The surface covered by the binder was a stretch of exposed loop on the Cupin 2 conserved barrel domain protein from Methylococcaceae, offering prolines, a phenylalanine and open backbone groups. The binder was a 64-residue minibinder. Every structure and every outcome here came from computation; nothing was measured at the bench.

Target: MNNNCYLKYAGMFGLPLAMLTLGISTATAQTQGKFDRKLLLEQQIELPSNSVHAKTIKVTIPAGFKTPDHTHDGPGPRYVVKGKLKVIEGDKTGVYSAGDVFWESGDVMSVENVGKGTAELIIFELAQPKQPEKK
Starting binder: QLDPDAMLREASRRAQEALDAGDPSAREFLEFLKSISESEEYGGPNAKKYYEEFKKKFEEKEKQ

Folding the sequences together gives this model.
């Protein structure tokens, strides 16, 4: 009953080392240093008005901190710079890590840093103007 | 909109939890409360009060 030998051959000598090396080499080496364009988020929306107050805000969130429930002045994409964030908006829940982009619609939401270190988030808000433009 | 008082209360609650647990994140919360107190948008006497109250507790614990 040495069919264990064939499994060891298939797993150990002929396939695993070559497959391991090939998999590692193709995944990491080919993506490093290349020019690359990736679509992170695509969202069709109606703007809140013909003129918007656009803001870009950087937020830092301590490990384990969960914001109170709140709303933002306008919708827009949010980019996770570092850390791991659990986002609840309405009845939707998402978990996002560094490099992820998620959409926020302006519903009641909270953000929790479920990672071990400080998290950083960039918020792009497309809000109604606080003072309408006077032409 | 984020209620500044709700933010301060939750931040202070979590800061105290971390301090009581001996969690190294307590220092991170100290700096967080400091940054809120210095914020143009969220700062002011109330935010500074939360920061100073926790700072006192933090420093007292470190002397033990």
């Amino acid at each position: 009953m040495n069919n264990n030998c064939y499994l060891k051959y298939a797993g150990m000598f002929g396939l695993p080392l070559a497959m391991l090396t090939l998999g590692i080499s193709t995944a990491t080496a080919q993506t490093q240093g290349k020019f690359d364009r990736k679509l992170l988020l695509e969202q069709q929306i109606e703007l809140p008005s013909n003129s918007v107050h656009a803001k870009t805000i950087k937020v830092t969130i301590p490990a384990g901190f969960k914001t109170p429930d709140h709303t933002h002045d306008g919708p827009g994409p949010r980019y996770v710079v570092k850390g791991k964030l659990k986002v609840i908006e309405g009845d939707k829940t998402g978990v996002y890590s560094a490099g992820d982009v998620f959409w926020e619609s302006g519903d009641v939401m909270s953000v929790e840093n479920v990672g071990k270190g400080t998290a950083e988030l960039i918020i792009f808000e497309l809000a109604q103007p606080k003072q309408p433009e006077k032409k | 909109q984020l209620d500044p008082d709700a933010m301060l209360r939750e931040a202070s609650r979590r800061a105290q939890e971390a301090l009581d647990a001996g969690d190294p994140s307590a220092r991170e919360f100290l700096e967080f409360l400091k940054s809120i107190s210095e914020s143009e948008e969220y700062g002011g006497p109330n935010a500074k009060k939360y920061y100073e109250e926790f700072k006192k507790k933090f420093e007292e614990k470190e002397k033990q």

The loop ran from the target's Pro62 to His72, with its Thr118 nearby. The binder met it with three elements. Its N-terminal loop, Gln1 and Leu2, lay by Pro68, His70 and Thr71. Helix 1 brought Ala6, Met7, Glu10, Ala11 and Arg14 toward Gly64, Phe65 and Pro68. Helix 2 set Glu28, Phe29 and Phe32 around Pro62, Ala63, Phe65 and Thr118.

The first mutant joined Q1A + R14K. Gln1, in the loop, made backbone hydrogen bonds to the target's Thr71; Arg14, on helix 1, touched Gly64 and Phe65 and bonded to the Gly64 backbone. The pair was expected to enhance affinity, and both changes entered the parent. Ala1 kept the backbone-to-backbone bond. Lys14 kept its bond to Gly64 but left Phe65, and Glu28 lost a bond to the Ala63 backbone. With fewer contacts overall, the gain was not explained by them.

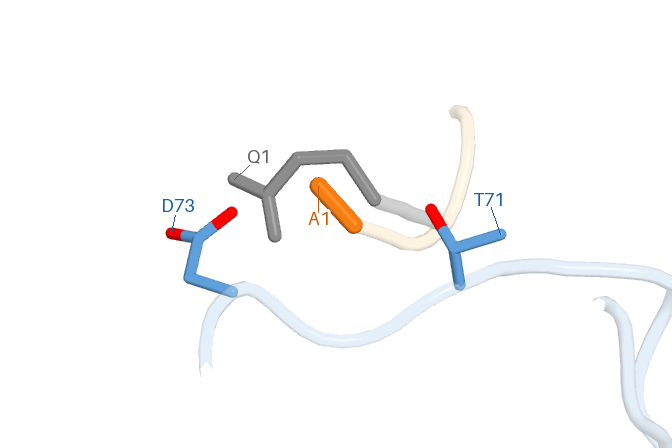
Q1A beside the target's Thr71 and Asp73, with the old side chain gray, the new one orange and the target blue. The close-ups each come from a single predicted structure, whose polar contacts are dashed; the description keeps to bonds found in a majority of the models.

The L2A mutant trimmed the loop residue that rested against the target's Pro68 and His70. It was less likely to bind than the parent, by the model. Ala2 still met His70 but not Pro68, which Met7 now reached instead. The small side chain probably left too little greasy surface.

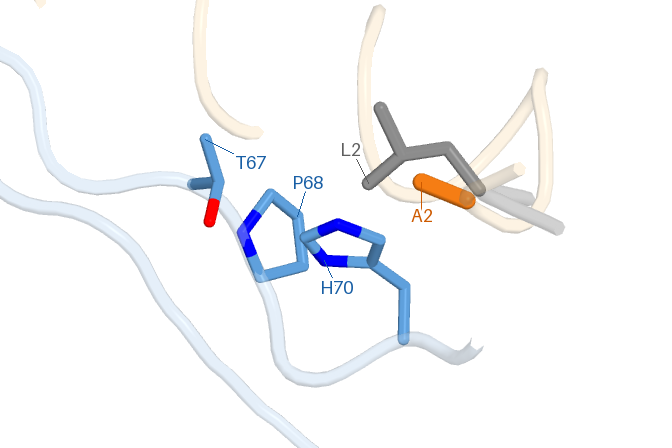
L2A near the target's Thr67, Pro68 and His70.

L2Y + F32W put larger aromatics at two sites: Leu2, against Pro68 and His70, and Phe32, the helix 2 residue against Pro62 and Phe65. Predicted affinity decreased. Tyr2 made only slight contact with Thr71, while Trp32 touched Thr60 and Pro62 and bonded to the Thr60 backbone, giving up Phe65. Met7 gained Thr67 and Pro68, and Glu28 regained its Ala63 bond, but Ala1 and Lys14 lost theirs. The added bulk may have shifted the fit; the two changes could not be separated.

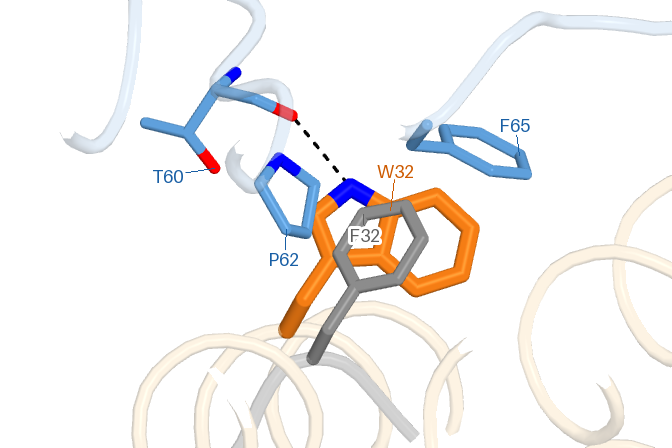
F32W near the target's Thr60, Pro62 and Phe65.

E38L replaced a helix 2 glutamate that had no steady contact with the target. The calculation strongly disfavored it, and the model no longer placed the binder with any confidence. Since Glu38 had not been touching the target, the contacts gave no reason.

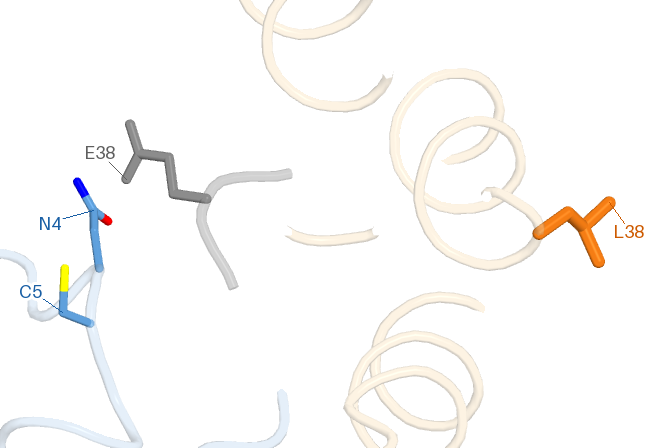
E38L laid onto the earlier design's pose, with the target's Asn4 and Cys5.

L2I returned to the loop position, swapping one aliphatic side chain for another of equal size but different branching, again where Leu2 met Pro68 and His70. This mutant was favored by the calculation, and Ile2 joined the parent. It held both old contacts and added Thr67, so the branched shape may simply have suited this patch better.

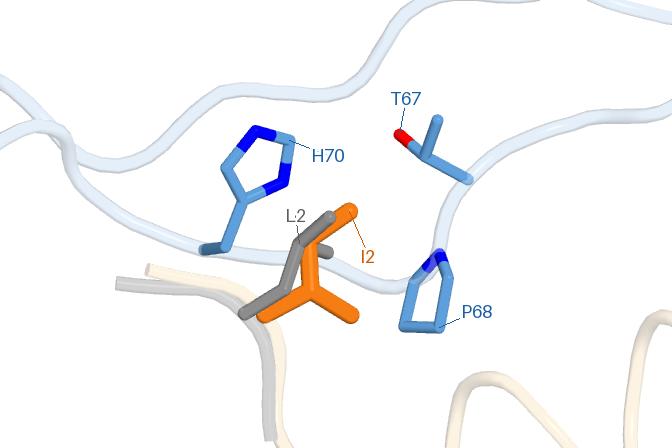
L2I near the target's Thr67, Pro68 and His70.

I2E + F32Y gave the loop site a negative charge and added a hydroxyl to Phe32, which still sat against Pro62 and Phe65. The pair was predicted to destabilize the complex severely, with no reliable placement left to read contacts from. Putting a charge where Ile2 had been in greasy contact was the likelier fault, though the mutant did not isolate it.

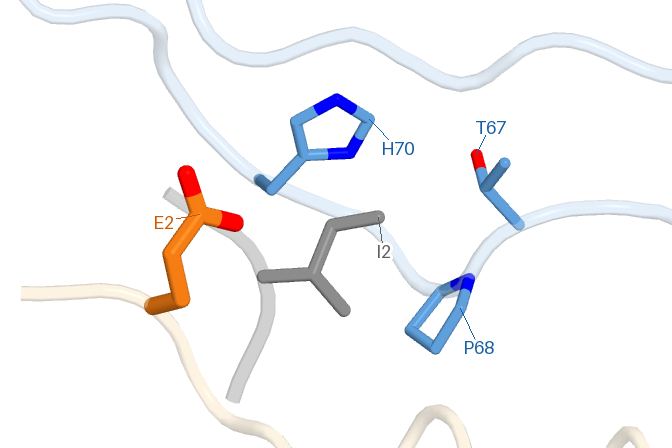
I2E laid onto the earlier design's pose, near the target's Thr67, Pro68 and His70.

I2D + M7R charged two greasy contacts at once: Ile2, against Thr67, Pro68 and His70, and Met7, the helix 1 residue against Phe65. Predicted affinity fell sharply, and the modelled interface could not be trusted. Two charges replacing two hydrophobic side chains offered a plausible reason, without showing which mattered more.

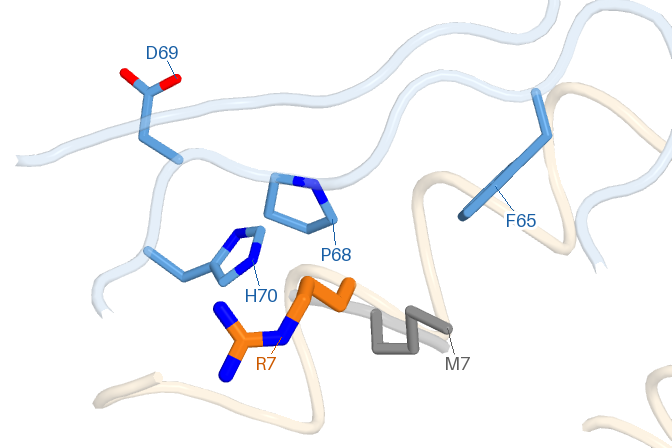
M7R laid onto the earlier design's pose, near the target's Phe65, Pro68, Asp69 and His70.

A6V + F32S enlarged the helix 1 alanine that touched Pro68 and cut Phe32 down to a small polar residue. By the model, this mutant was far less likely to bind than the parent, and its pose was unreliable. Losing the aromatic ring that had covered Pro62 and Phe65 was a reasonable suspect, but A6V could not be cleared.

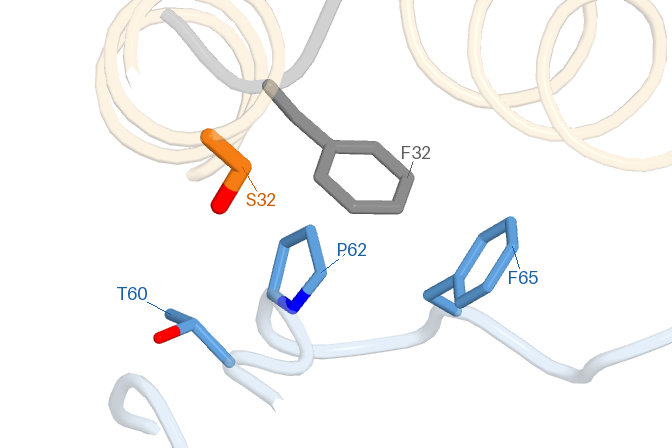
F32S near the target's Thr60, Pro62 and Phe65.

S25V + F29Y worked on helix 2. Ser25 had no steady contact with the target; Phe29 lay against Pro62 and Phe65. The mutant was predicted to stabilize the complex, and both changes were carried forward. Tyr29 kept both contacts and added side-chain hydrogen bonding to the backbones of Ala63 and Phe65, while Val25 only grazed Ala63. A ring that also carried a polar group probably suited this site, though Val25 may have contributed.

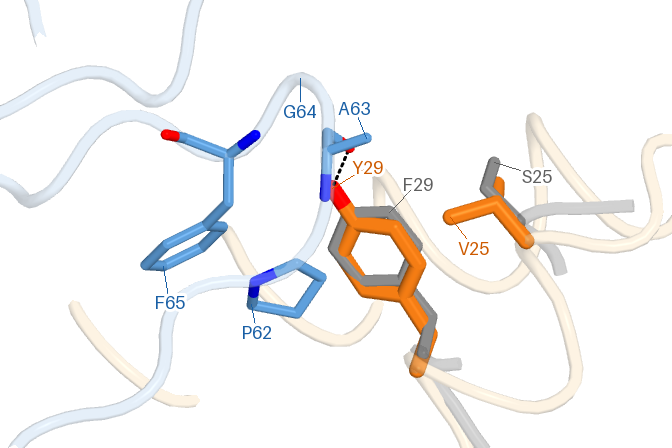
F29Y and S25V near the target's Pro62, Ala63, Gly64 and Phe65.

M7R + A11K placed two positive charges on helix 1, where Met7 and Ala11 both met the target's Phe65. The mutant was expected to reduce affinity by a wide margin, and no dependable interface remained. Long charged side chains were probably a poor match for that ring; which one did the harm stayed open.

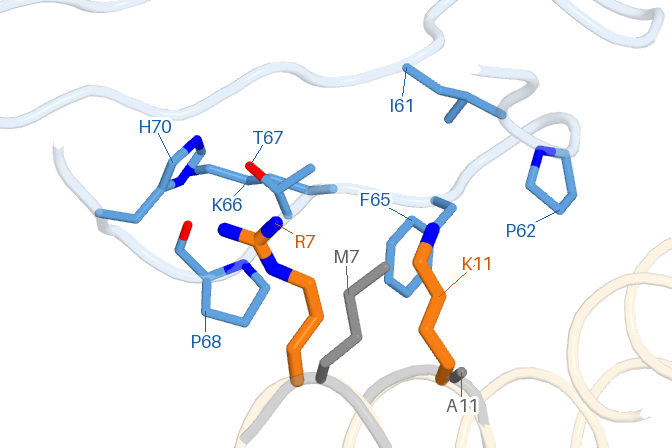
A11K and M7R laid onto the earlier design's pose, near the target's Ile61, Pro62, Phe65, Lys66, Thr67, Pro68 and His70.

A1Q + F32L restored the original first residue and replaced the ring at 32 with an aliphatic side chain. Ala1 had bonded backbone to backbone with Thr71, and Phe32 had touched Pro62 and Phe65. The calculation disfavored the pair heavily. Yet Gln1 kept the Thr71 bond and added one to Asp73, and Leu32 still met both old partners. The listed contacts therefore did not account for the drop; loss of aromaticity was only a possibility.

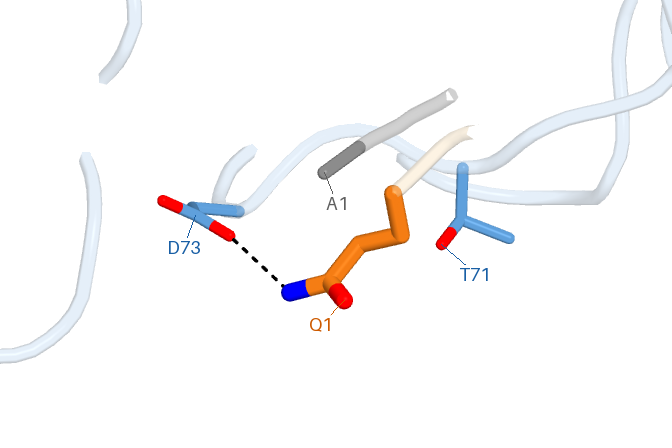
A1Q near the target's Thr71 and Asp73.

R9E reversed a charge on helix 1 at a position without steady target contact. Predicted affinity was essentially unchanged, and the parent stayed as it was. Glu9 made no steady contact either, in keeping with a site outside the interface.

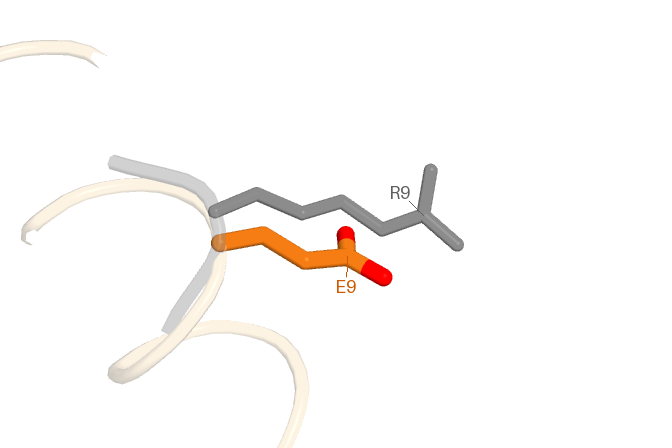
R9E, with no target residue close enough to be drawn.

A6Q + A18V + Y42F combined one interface change with two away from it. Ala6 touched Pro68; Ala18, on helix 1, and Tyr42, in a loop, had no steady target contact. This mutant was more likely to bind, by the model, and all three changes became part of the parent. Gln6 still rested on Pro68, and the other two remained clear of the target, so the contacts did not show where the gain arose.

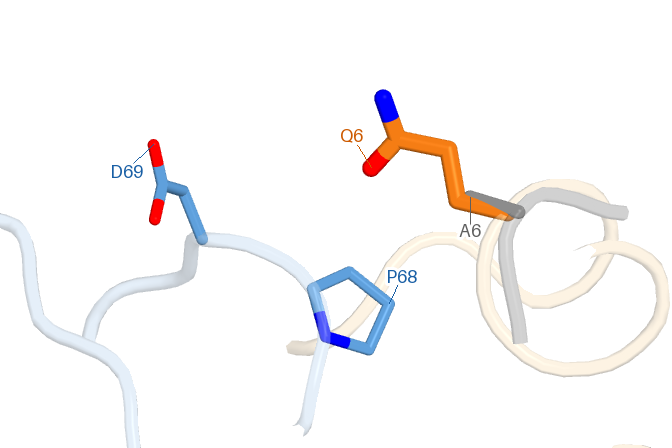
A6Q near the target's Pro68 and Asp69, with the old binder laid onto the new pose.

A1Q + F32Y tested Gln1 again, this time with a tyrosine in place of Phe32. The old residues bonded to the Thr71 backbone and covered Pro62 and Phe65, respectively. The calculation rated the mutant about level with the parent, which was kept. Gln1 made a second backbone bond to Thr71, Tyr32 held both contacts, and Glu28 bonded to the Ala63 backbone. Keeping an aromatic ring at 32 may have been what preserved the fit.

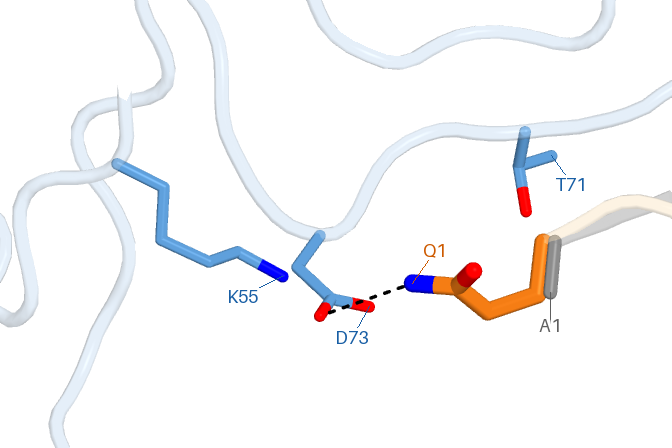
A1Q near the target's Lys55, Thr71 and Asp73.

A11G + F32L removed the small side chain of Ala11, which met Phe65, and put leucine at 32, where Phe32 met Pro62 and Phe65. A large loss of affinity was predicted. Gly11 scarcely reached Phe65, and Leu32 kept only Pro62. Less hydrophobic cover over Phe65 was a likely reason, shared between the two changes.

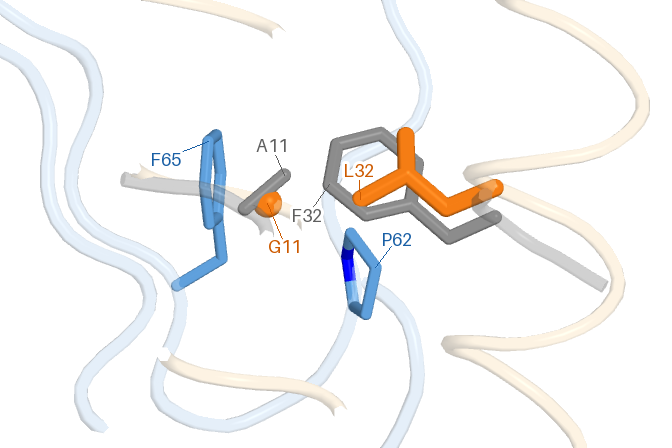
F32L and A11G near the target's Pro62 and Phe65.

Y29R + F32V + S35R altered three helix 2 positions. Tyr29 touched Pro62 and Phe65 and bonded to the Ala63 and Phe65 backbones; Phe32 touched the same two side chains; Ser35 had no steady contact. The mutant was predicted to destabilize the complex badly, and its pose could not be relied on. Both aromatic rings had gone, which probably weighed most, although S35R could not be excluded.

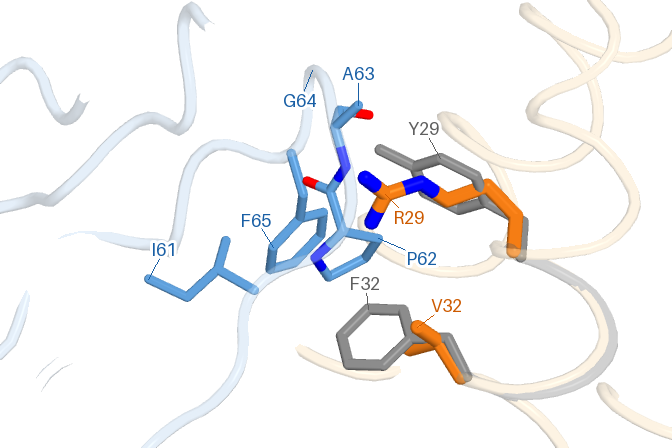
Y29R and F32V laid onto the earlier design's pose, near the target's Ile61, Pro62, Ala63, Gly64 and Phe65.

E10Q + K34R neutralized Glu10, the helix 1 residue beside Phe65, and exchanged one positive residue for another at 34, away from the target. No real shift in affinity was predicted, so neither change was adopted. Gln10 stayed by Phe65, reached Pro68 and bonded to the Lys66 backbone; Arg34 made no steady contact. The extra contacts brought no predicted benefit, for reasons they did not reveal.

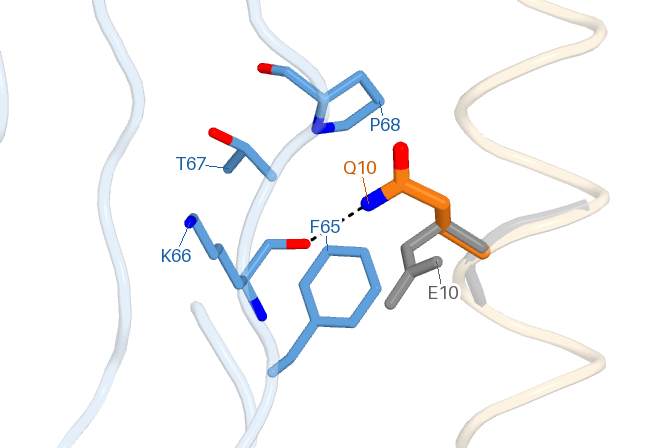
E10Q near the target's Phe65, Lys66, Thr67 and Pro68.

R27W + Y29T put a large aromatic at a helix 2 position without steady target contact and replaced Tyr29, with its contacts to Pro62 and Phe65 and its backbone bonds, by a small polar residue. The calculation disfavored it by a large margin, leaving no credible interface. Loss of the Tyr29 ring was the likelier cause, but Trp27 may have added to it.

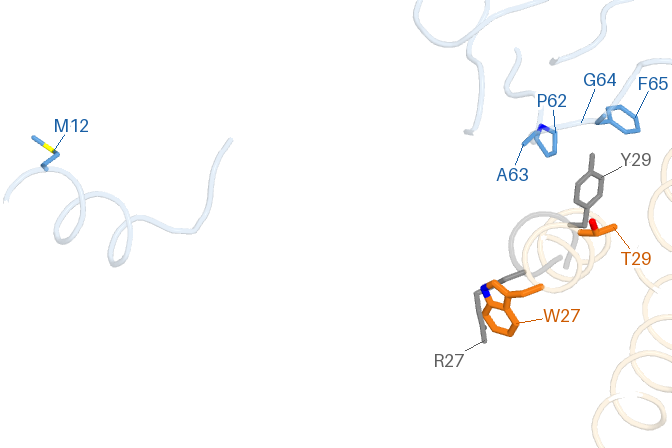
Y29T and R27W near the target's Met12, Pro62, Ala63, Gly64 and Phe65.

The best design was therefore the parent carrying Q1A, L2I, A6Q, R14K, A18V, S25V, F29Y and Y42F, with a predicted affinity far above that of the starting binder.

Final binder: AIDPDQMLREASRKAQEVLDAGDPVAREYLEFLKSISESEEFGGPNAKKYYEEFKKKFEEKEKQ

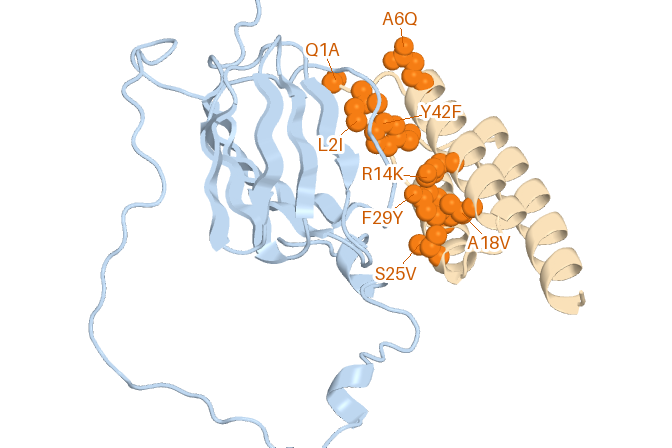
The whole final complex, with the target pale blue, the binder pale orange and the side chains that differ from the start shown as orange spheres.

Taken together, the predictions favored a binder that covered the target's Pro62, Phe65 and Pro68 with hydrophobic side chains and bonded to the backbone between and beside them. Position 2 wanted a mid-sized aliphatic residue: isoleucine surpassed leucine, alanine was too small, and the acids and tyrosine fared poorly, though always in company. Position 29 wanted an aromatic ring, with tyrosine favored alongside S25V. Position 32 also appeared to need one: phenylalanine served well and tyrosine held level beside A1Q, while mutants with leucine, valine or serine there all fell far behind, each with another change present.

On helix 1, Met7 and Ala11 were best left facing Phe65; arginine at 7, and lysine or glycine at 11, appeared only in heavily disfavored combinations. Position 6 accepted glutamine against Pro68, and lysine at 14 kept contact with Gly64. Position 1 worked mainly through its backbone bond to Thr71, so alanine or glutamine could serve. Position 9 tolerated a reversed charge. The predictions advised against charges in the greasy contacts, and against assuming that a residue away from the target was free to change: E38L alone was strongly disfavored, for no reason the contacts showed.